Researcher: The target is a GSU2403 family nucleotidyltransferase fold protein from Alphaproteobacteria: AARMVAPDPRWFALQKLWMAAKPERAPQKQPKDRKQGIALLDAVWVAMRHYPLDEAFYETLPAALKPHFELWEANKPQRG

The starting binder is a nanobody: QVKLEESGGGLVQAGRSLRLSCAASEHTFSDYNLGWFRQAPGKERESVAVIAPSSDPTSYADSVKGRFTISRDNAKKTLYLQMNSLKPEDTAVYYCAAKRLFSSRFDSWGQGTQVTVSS

Folding the sequences together gives this model.
Amino acid sequence: AARMVAPDPRWFALQKLWMAAKPERAPQKQPKDRKQGIALLDAVWVAMRHYPLDEAFYETLPAALKPHFELWEANKPQRG
Amino acid sequence: QVKLEESGGGLVQAGRSLRLSCAASEHTFSDYNLGWFRQAPGKERESVAVIAPSSDPTSYADSVKGRFTISRDNAKKTLYLQMNSLKPEDTAVYYCAAKRLFSSRFDSWGQGTQVTVSS
């Protein structure tokens, strides 16, 4: 049977944060993209443990996304 | 653990500005997320602003957005907080803090500097 591929929510979230930071992004879209990216990373961190947000994942990121991961990681919620 | 020392606090009238500085002693300064936190009397310490190692991006508490600017100079190993349009509710002890990536929390802290804003 063919292997199903699900979208990686970590990548989607970081791309939203990267897009929100671009100077050419429409001003009314920037706050929504930022909120969506943060909310999704928080949700992955708290509830989706099969998508780790750890050093191994961080090392796979392109240079353009690493600063966004770093800032999120500094502000991440507690998970319990 | 990085050693941190704040300066620039004082007594100022509402509507005026102050600039806080935080000097670090470690050559690895550029590897840290850095932040400013504050604690008003009888309140829990709260995050004010956080800045990534690359100096972009930044985040701010809603109560200070548009008035405060965090910045860092990695060559001078110094973190800054420019505080404009100060209000009496900004009165607090301000702390700089550092966090290595993947640590559980900010765990390197300065001794704090008092900011008092009179009406």

Where do they meet?

Modeller: Mainly along the target's helical stretch from Pro67 to Asn75, with Asp54, Glu55 and Tyr58 alongside. The binder's CDR2 loop covers target Pro67 and Leu71, CDR3 reaches Tyr58, Phe69 and Glu73, and CDR1 touches Glu70 and Ala74. Numbering is sequential along each chain, not by antibody convention. All structures and outcomes here are computed predictions, not measurements.

Researcher: Every substitution is in the binder. What about arginine in place of Lys99 and leucine in place of Phe102, both in CDR3?

Modeller: The modelled interaction gets weaker. Arginine keeps the salt bridge to target Glu73 but loses Ala74, while leucine no longer reaches target Tyr58. Binder Asn33 and Val50 also lose contacts, suggesting that the fit shifts beyond CDR3.

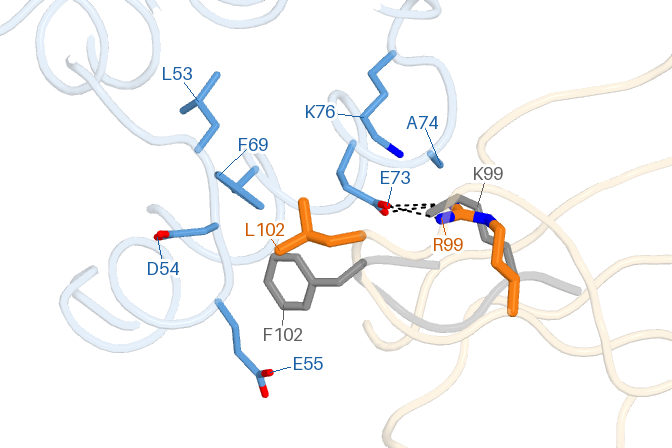
Leu102 and Arg99 near target Phe69 and Glu73, with old side chains gray, new ones orange and target residues blue. The close-ups each come from a single predicted structure, whose polar contacts are dashed; the discussion ignores those that don't recur across predictions.

Researcher: And aspartate in place of Thr58, glutamine in place of Ser59 and aspartate in place of Lys99?

Modeller: It gets much weaker, with no reliable predicted placement. Binder Thr58 only grazes the target, but Ser59 hydrogen-bonds to target Asn75. Aspartate at 99 would face target Glu73 with a like charge, one plausible cause.

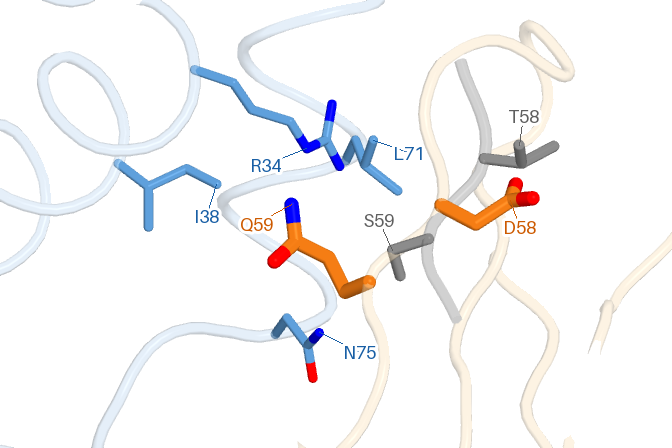
Binder Gln59 and Asp58 with target Arg34, Leu71 and Asn75.

Researcher: Asparagine in place of Ile51, with leucine in place of Lys99?

Modeller: Again the modelled interaction is much weaker, and the pose uncertain. Leucine cannot form a salt bridge with target Glu73. Ile51 hardly meets the target, so a polar replacement might instead disturb the nanobody's own packing.

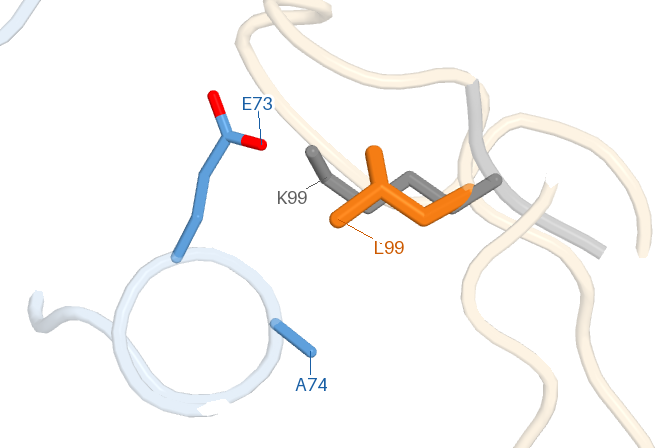
Binder Leu99 with target Glu73 and Ala74.

Researcher: Within CDR3, what about phenylalanine in place of Leu101, arginine in place of Ser103 and methionine in place of Phe106?

Modeller: This candidate's modelled interaction is far weaker, with no dependable pose. Leu101 nestles against target Tyr58, Phe69, Glu70 and Glu73, where a ring may not fit. Ser103 and Phe106 have lighter contacts, but their substitutions could contribute.

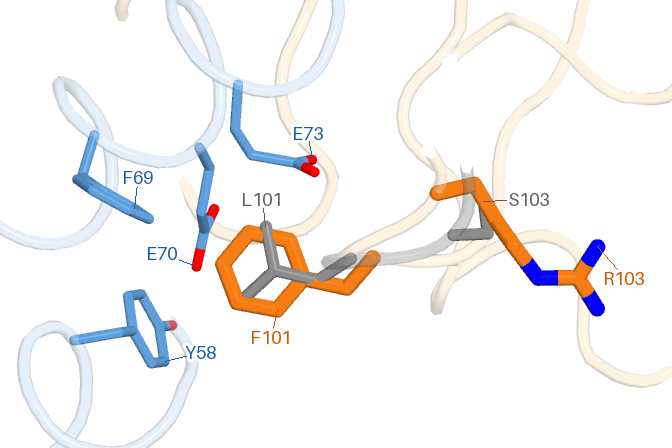
Binder Phe101 and Arg103 with target Tyr58, Phe69, Glu70 and Glu73.

Researcher: Isoleucine in place of Asn33, serine in place of Ala52 and alanine in place of Thr58?

Modeller: The modelled interaction is essentially unchanged. In CDR1, isoleucine trades a hydrogen bond to target Glu70's backbone for packing against that residue. Ser52 rests against target Pro67 and Leu71, and Ala58 stays peripheral. Gains and losses may cancel; the starting design remains the baseline.

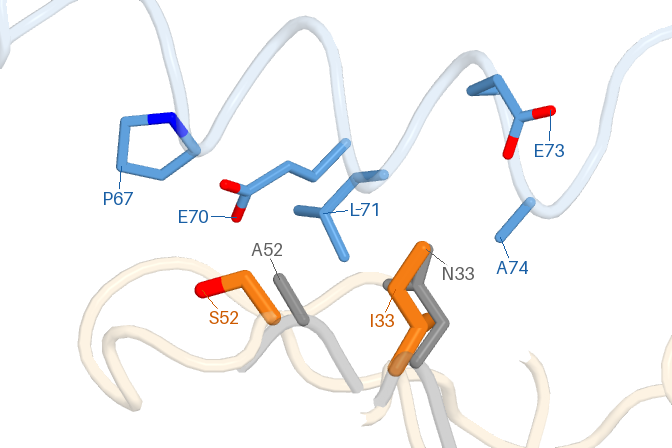
Binder Ile33 and Ser52 with target Pro67, Glu70, Leu71 and Ala74.

Researcher: Arginine in place of Lys99, asparagine in place of Arg100 and tyrosine in place of Phe102?

Modeller: Here it gets much weaker, and the placement is unresolved. Arg100 scarcely touches the target, but its removal costs a positive charge near an acidic surface. Tyrosine adds a hydroxyl to a ring already lying against target Asp54, Glu55, Tyr58 and Phe69, possibly crowding them.

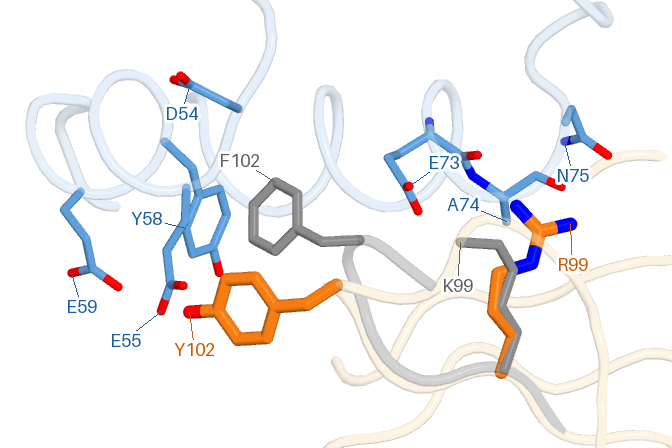
Tyr102 and Arg99, overlaid on the baseline pose, with target Glu55, Tyr58 and Glu73.

Researcher: In CDR2, lysine in place of Ala52, isoleucine in place of Ser54 and isoleucine in place of Asp56?

Modeller: A large weakening is predicted, without a trustworthy pose. Binder Ala52 and Ser54 are small residues beside target Pro67, so added bulk may push the loop away. Asp56 has no lasting target contact to lose.

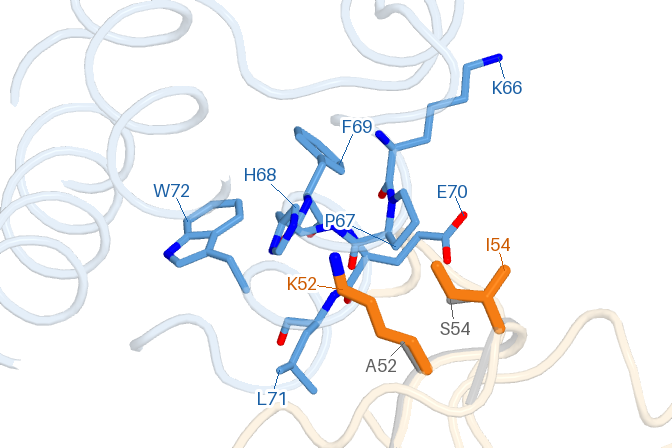
Ile54 and Lys52, overlaid on the baseline pose, with target Pro67, Glu70 and Leu71.

Researcher: Tyrosine in place of Val50, tryptophan in place of Ser103 and methionine in place of Phe106?

Modeller: The modelled interaction gets weaker, and its geometry is unclear. Val50 sits against target Leu71 and Asn75, perhaps leaving little room for tyrosine. Tryptophan adds bulk too, while methionine removes the ring touching target Ala74.

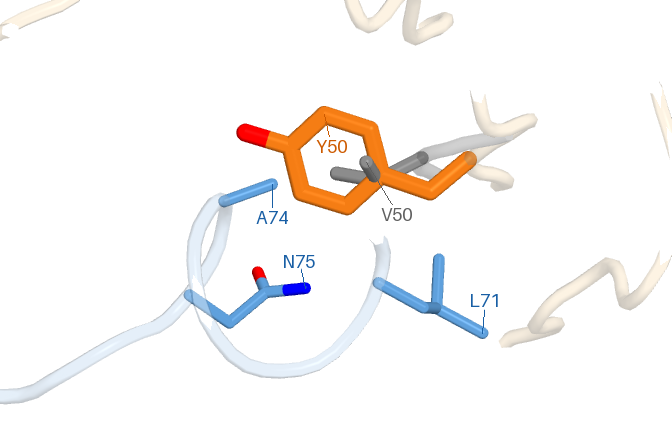
Binder Tyr50 with target Leu71, Ala74 and Asn75.

Researcher: Aspartate in place of Asn33 and aspartate in place of Pro57?

Modeller: It becomes far weaker, with no settled placement. Unlike asparagine, aspartate cannot normally donate a hydrogen bond to target Glu70's backbone. The other new charge replaces a nonpolar contact with target Pro67, His68 and Leu71. Either could be costly.

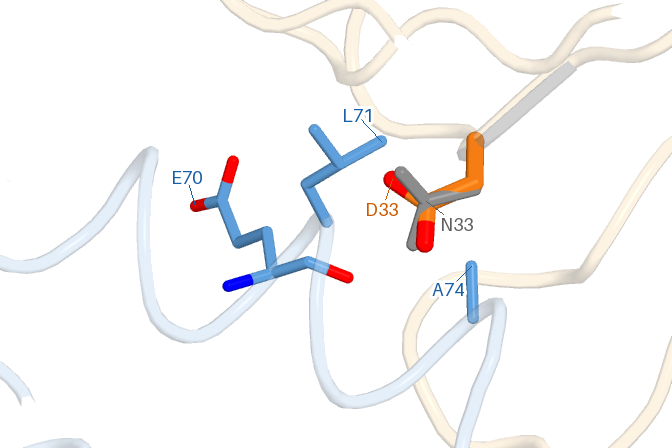
Asp33, overlaid on the baseline pose, with target Glu70, Leu71 and Ala74.

Researcher: Methionine in place of Pro53, alanine in place of Pro57 and leucine in place of Phe106?

Modeller: The modelled interaction gets stronger, making this the baseline. Met53 still lies against target Glu70 and adds a backbone hydrogen bond to it; unlike proline, it has a backbone NH to offer. Ala57 and Leu106 make less contact than their predecessors. Target Asn75 switches its hydrogen bond from binder Ser59 to Ser47, and Lys99's salt bridge disappears. A better-seated CDR2 may outweigh the losses, though no substitution is isolated.

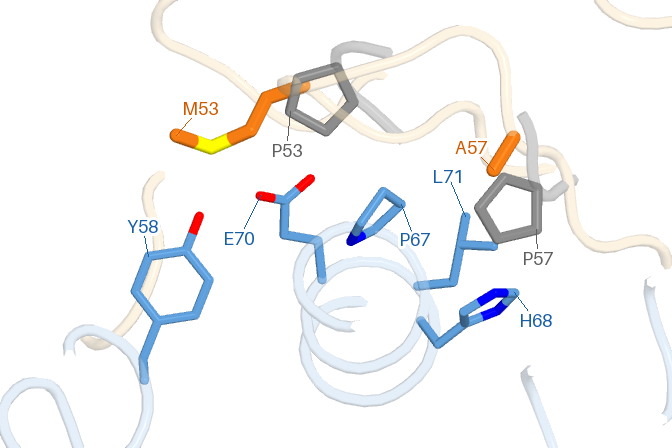
Binder Ala57 and Met53 with target Pro67, Glu70 and Leu71.

Researcher: From there, phenylalanine in place of Ala52, aspartate in place of Ser55 and leucine in place of Phe102?

Modeller: Much weaker is the prediction, with the pose in doubt. Ala52 now fits against target Pro67 and Leu71, where a ring may clash. Aspartate brings charge to Ser55's contact with Pro67, and leucine removes the ring meeting target Tyr58.

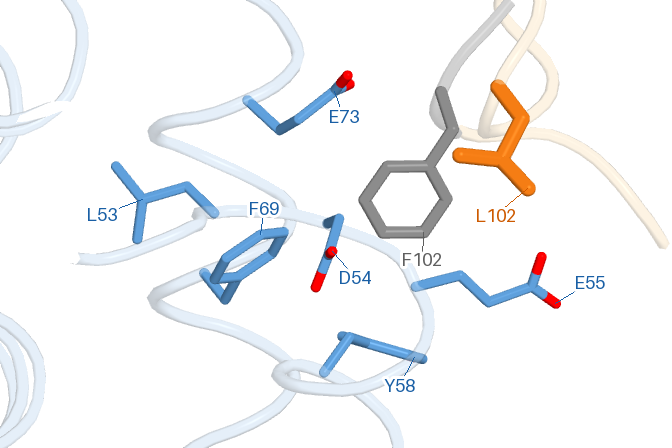
Leu102, overlaid on the baseline pose, with target Glu55, Tyr58 and Phe69.

Researcher: Histidine in place of Asn33, with leucine in place of Ala52?

Modeller: The modelled interaction weakens sharply, and no clear pose emerges. Both substitutions enlarge residues lying against the target helix, at Glu70 and at Pro67 and Leu71 respectively, so crowding is plausible.

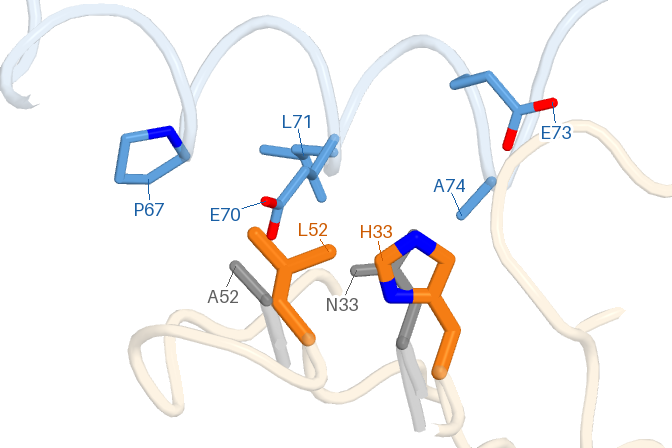
Binder Leu52 and His33 with target Pro67, Glu70 and Leu71.

Researcher: Phenylalanine in place of Asn33, histidine in place of Met53 and histidine in place of Phe102?

Modeller: It is far weaker, again without a credible placement. New rings replace two residues contacting target Glu70, and a smaller, more polar ring faces target Tyr58 and Phe69. Their effects cannot be separated.

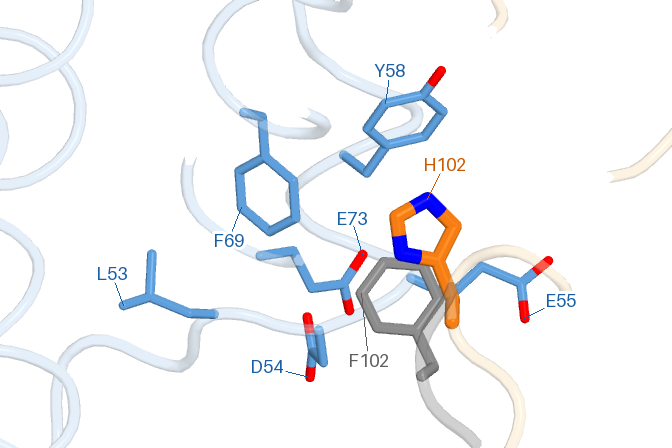
Binder His102 with target Glu55, Tyr58 and Phe69.

Researcher: Threonine in place of Asn33, proline in place of Met53 and proline in place of Ala57?

Modeller: The modelled interaction gets much weaker. Pro57 regains its contacts with target Pro67, His68 and Leu71, and Lys99's salt bridge returns. However, Thr33 meets only target Ala74, and the hydrogen bonds from binder positions 33 and 53 to target Glu70 are gone. That suggests the hold on Glu70 matters more.

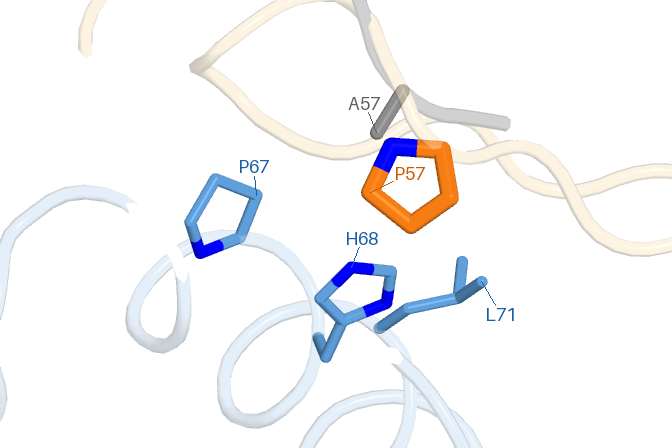
Binder Pro57 with target Pro67, His68 and Leu71.

Researcher: Isoleucine in place of Asn33 and phenylalanine in place of Leu106?

Modeller: This time it gets stronger, and the candidate becomes the baseline. Ile33 gives up a hydrogen bond but spans target Glu70 and Ala74. Phe106 reaches Ala74, which leucine does not, and Lys99 pairs with target Glu73 again. Better nonpolar cover of Ala74 may outweigh losses elsewhere, including binder Asp62's salt bridge to target Arg34.

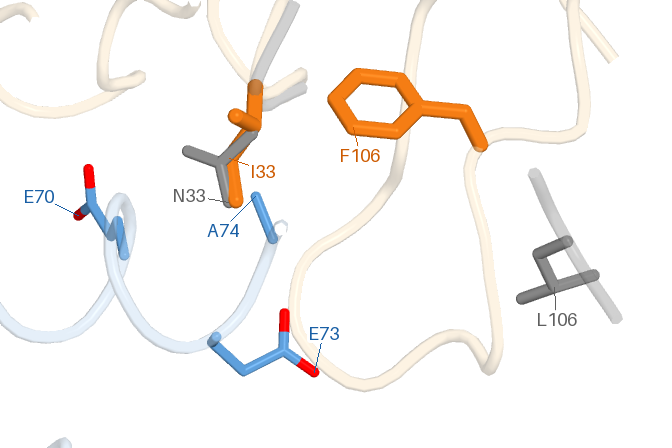
Binder Ile33 and Phe106 with target Glu70, Glu73 and Ala74.

Researcher: Alanine in place of Val50, asparagine in place of Ser54 and alanine in place of Ser55?

Modeller: The modelled interaction holds about level, so the baseline stays. Ala50 only brushes target Leu71, Asn54 lacks the hydrogen bonds that serine makes to target Glu70, and Ala55 leaves target Pro67. Binder Asp56 and Ala57 settle onto Pro67 instead, apparently compensating.

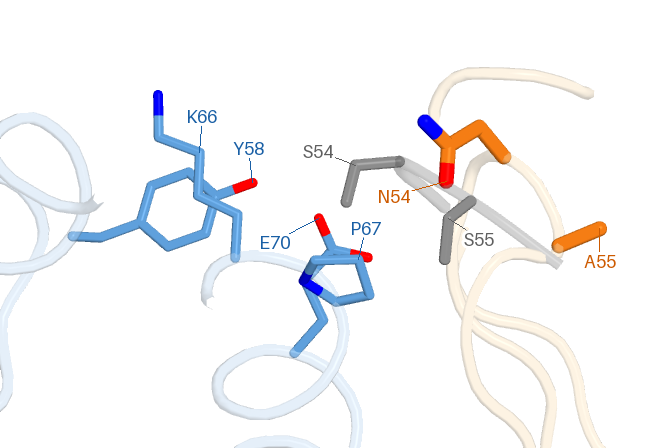
Binder Asn54 and Ala55 with target Pro67 and Glu70.

Researcher: Alanine in place of Ser55, with aspartate in place of Leu101?

Modeller: It gets far weaker. Asp101 loses leucine's contacts with target Tyr58, Phe69, Glu70 and Glu73, and Ala55 again leaves Pro67. Since Ala55 is tolerated in the previous candidate, aspartate is the likelier cause: it offers little to aromatic rings and would repel the glutamates.

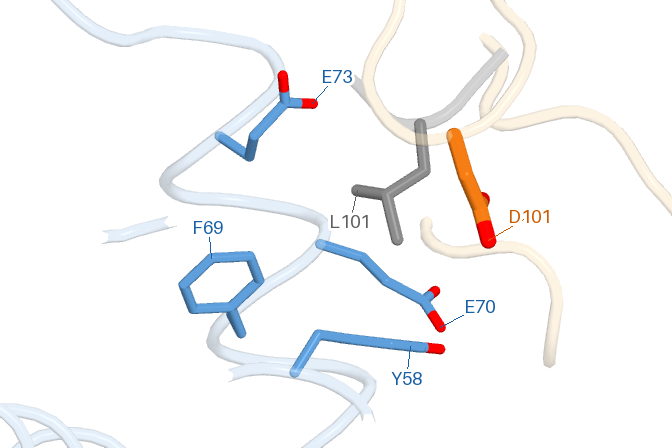
Binder Asp101 with target Tyr58, Phe69, Glu70 and Glu73.

Researcher: Serine in place of Ala52, glycine in place of Ser55 and tyrosine in place of Phe106?

Modeller: The modelled interaction gets stronger, giving a new baseline. Ser52 keeps target Pro67 and Glu70 but loses Leu71. Gly55 leaves Pro67, while binder Asp56 and Ala57 close onto it. Lys99 is no longer near the like-charged target Lys76. Glycine may ease the loop's turn, but with Ser54's hydrogen bonds lost and Tyr106 only skimming target Ala74, contacts do not fully explain the gain.

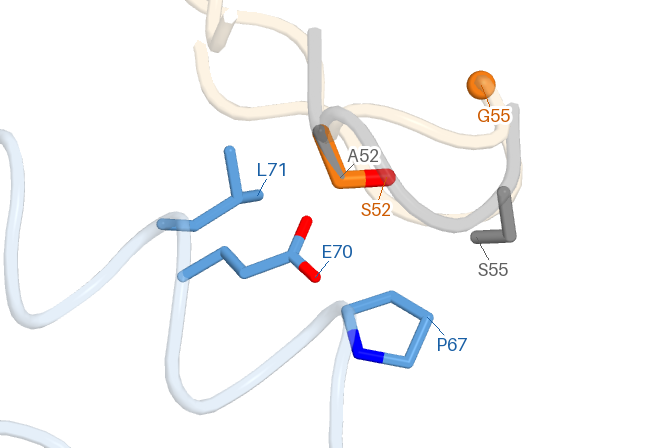
Binder Ser52 and Gly55 with target Pro67, Glu70 and Leu71.

Researcher: Proline in place of Ile51, serine in place of Ala57 and isoleucine in place of Phe102?

Modeller: The modelled interaction is much weaker. Ile102 adds a backbone hydrogen bond to target Lys76 but loses Tyr58, and Ser57 loosens the contact with target Pro67 and Leu71. Pro51 remains marginal to the interface, though it could distort the strand entering CDR2.

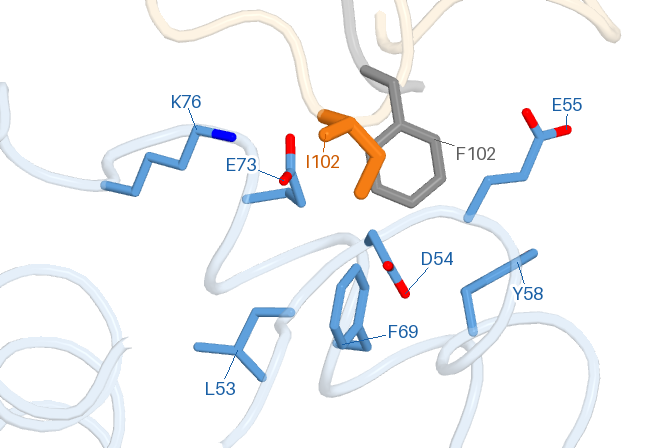
Binder Ile102 with target Tyr58, Phe69, Glu73 and Lys76.

Researcher: Which design comes out best?

Modeller: The one carrying Ile33, Ser52, Met53, Gly55, Ala57 and Tyr106, whose modelled interaction is far stronger than the starting design's, with a confidently predicted interface: QVKLEESGGGLVQAGRSLRLSCAASEHTFSDYILGWFRQAPGKERESVAVISMSGDATSYADSVKGRFTISRDNAKKTLYLQMNSLKPEDTAVYYCAAKRLFSSRYDSWGQGTQVTVSS

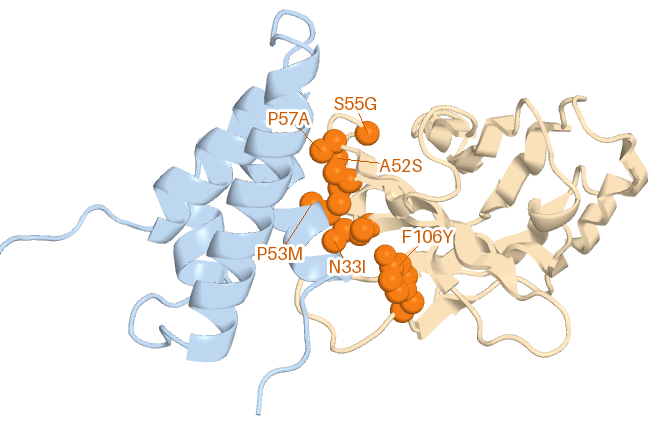
The final complex, target pale blue and binder pale orange, with side chains that differ from the start as orange spheres.

Researcher: So what does this target want?

Modeller: The predictions favor hydrophobic CDR3 residues against target Tyr58 and Phe69: leucine at 101 and phenylalanine at 102. Lysine at 99 complements target Glu73, although one improved design lacks that salt bridge. Every candidate changing these positions fares worse, always with other substitutions present.

Along the helix, they favor isoleucine at 33 over target Glu70 and Ala74, and methionine at 53 with its backbone hydrogen-bonded to Glu70. A compact CDR2, with alanine or serine at 52, glycine at 55 and alanine at 57, suits target Pro67 and Leu71. The best designs also have an aromatic residue at 106, although its contact can be light.

They disfavor bulk at binder positions 50 and 52, rings at 33, and acidic side chains at 33, 99 or 101, close to the target's glutamates.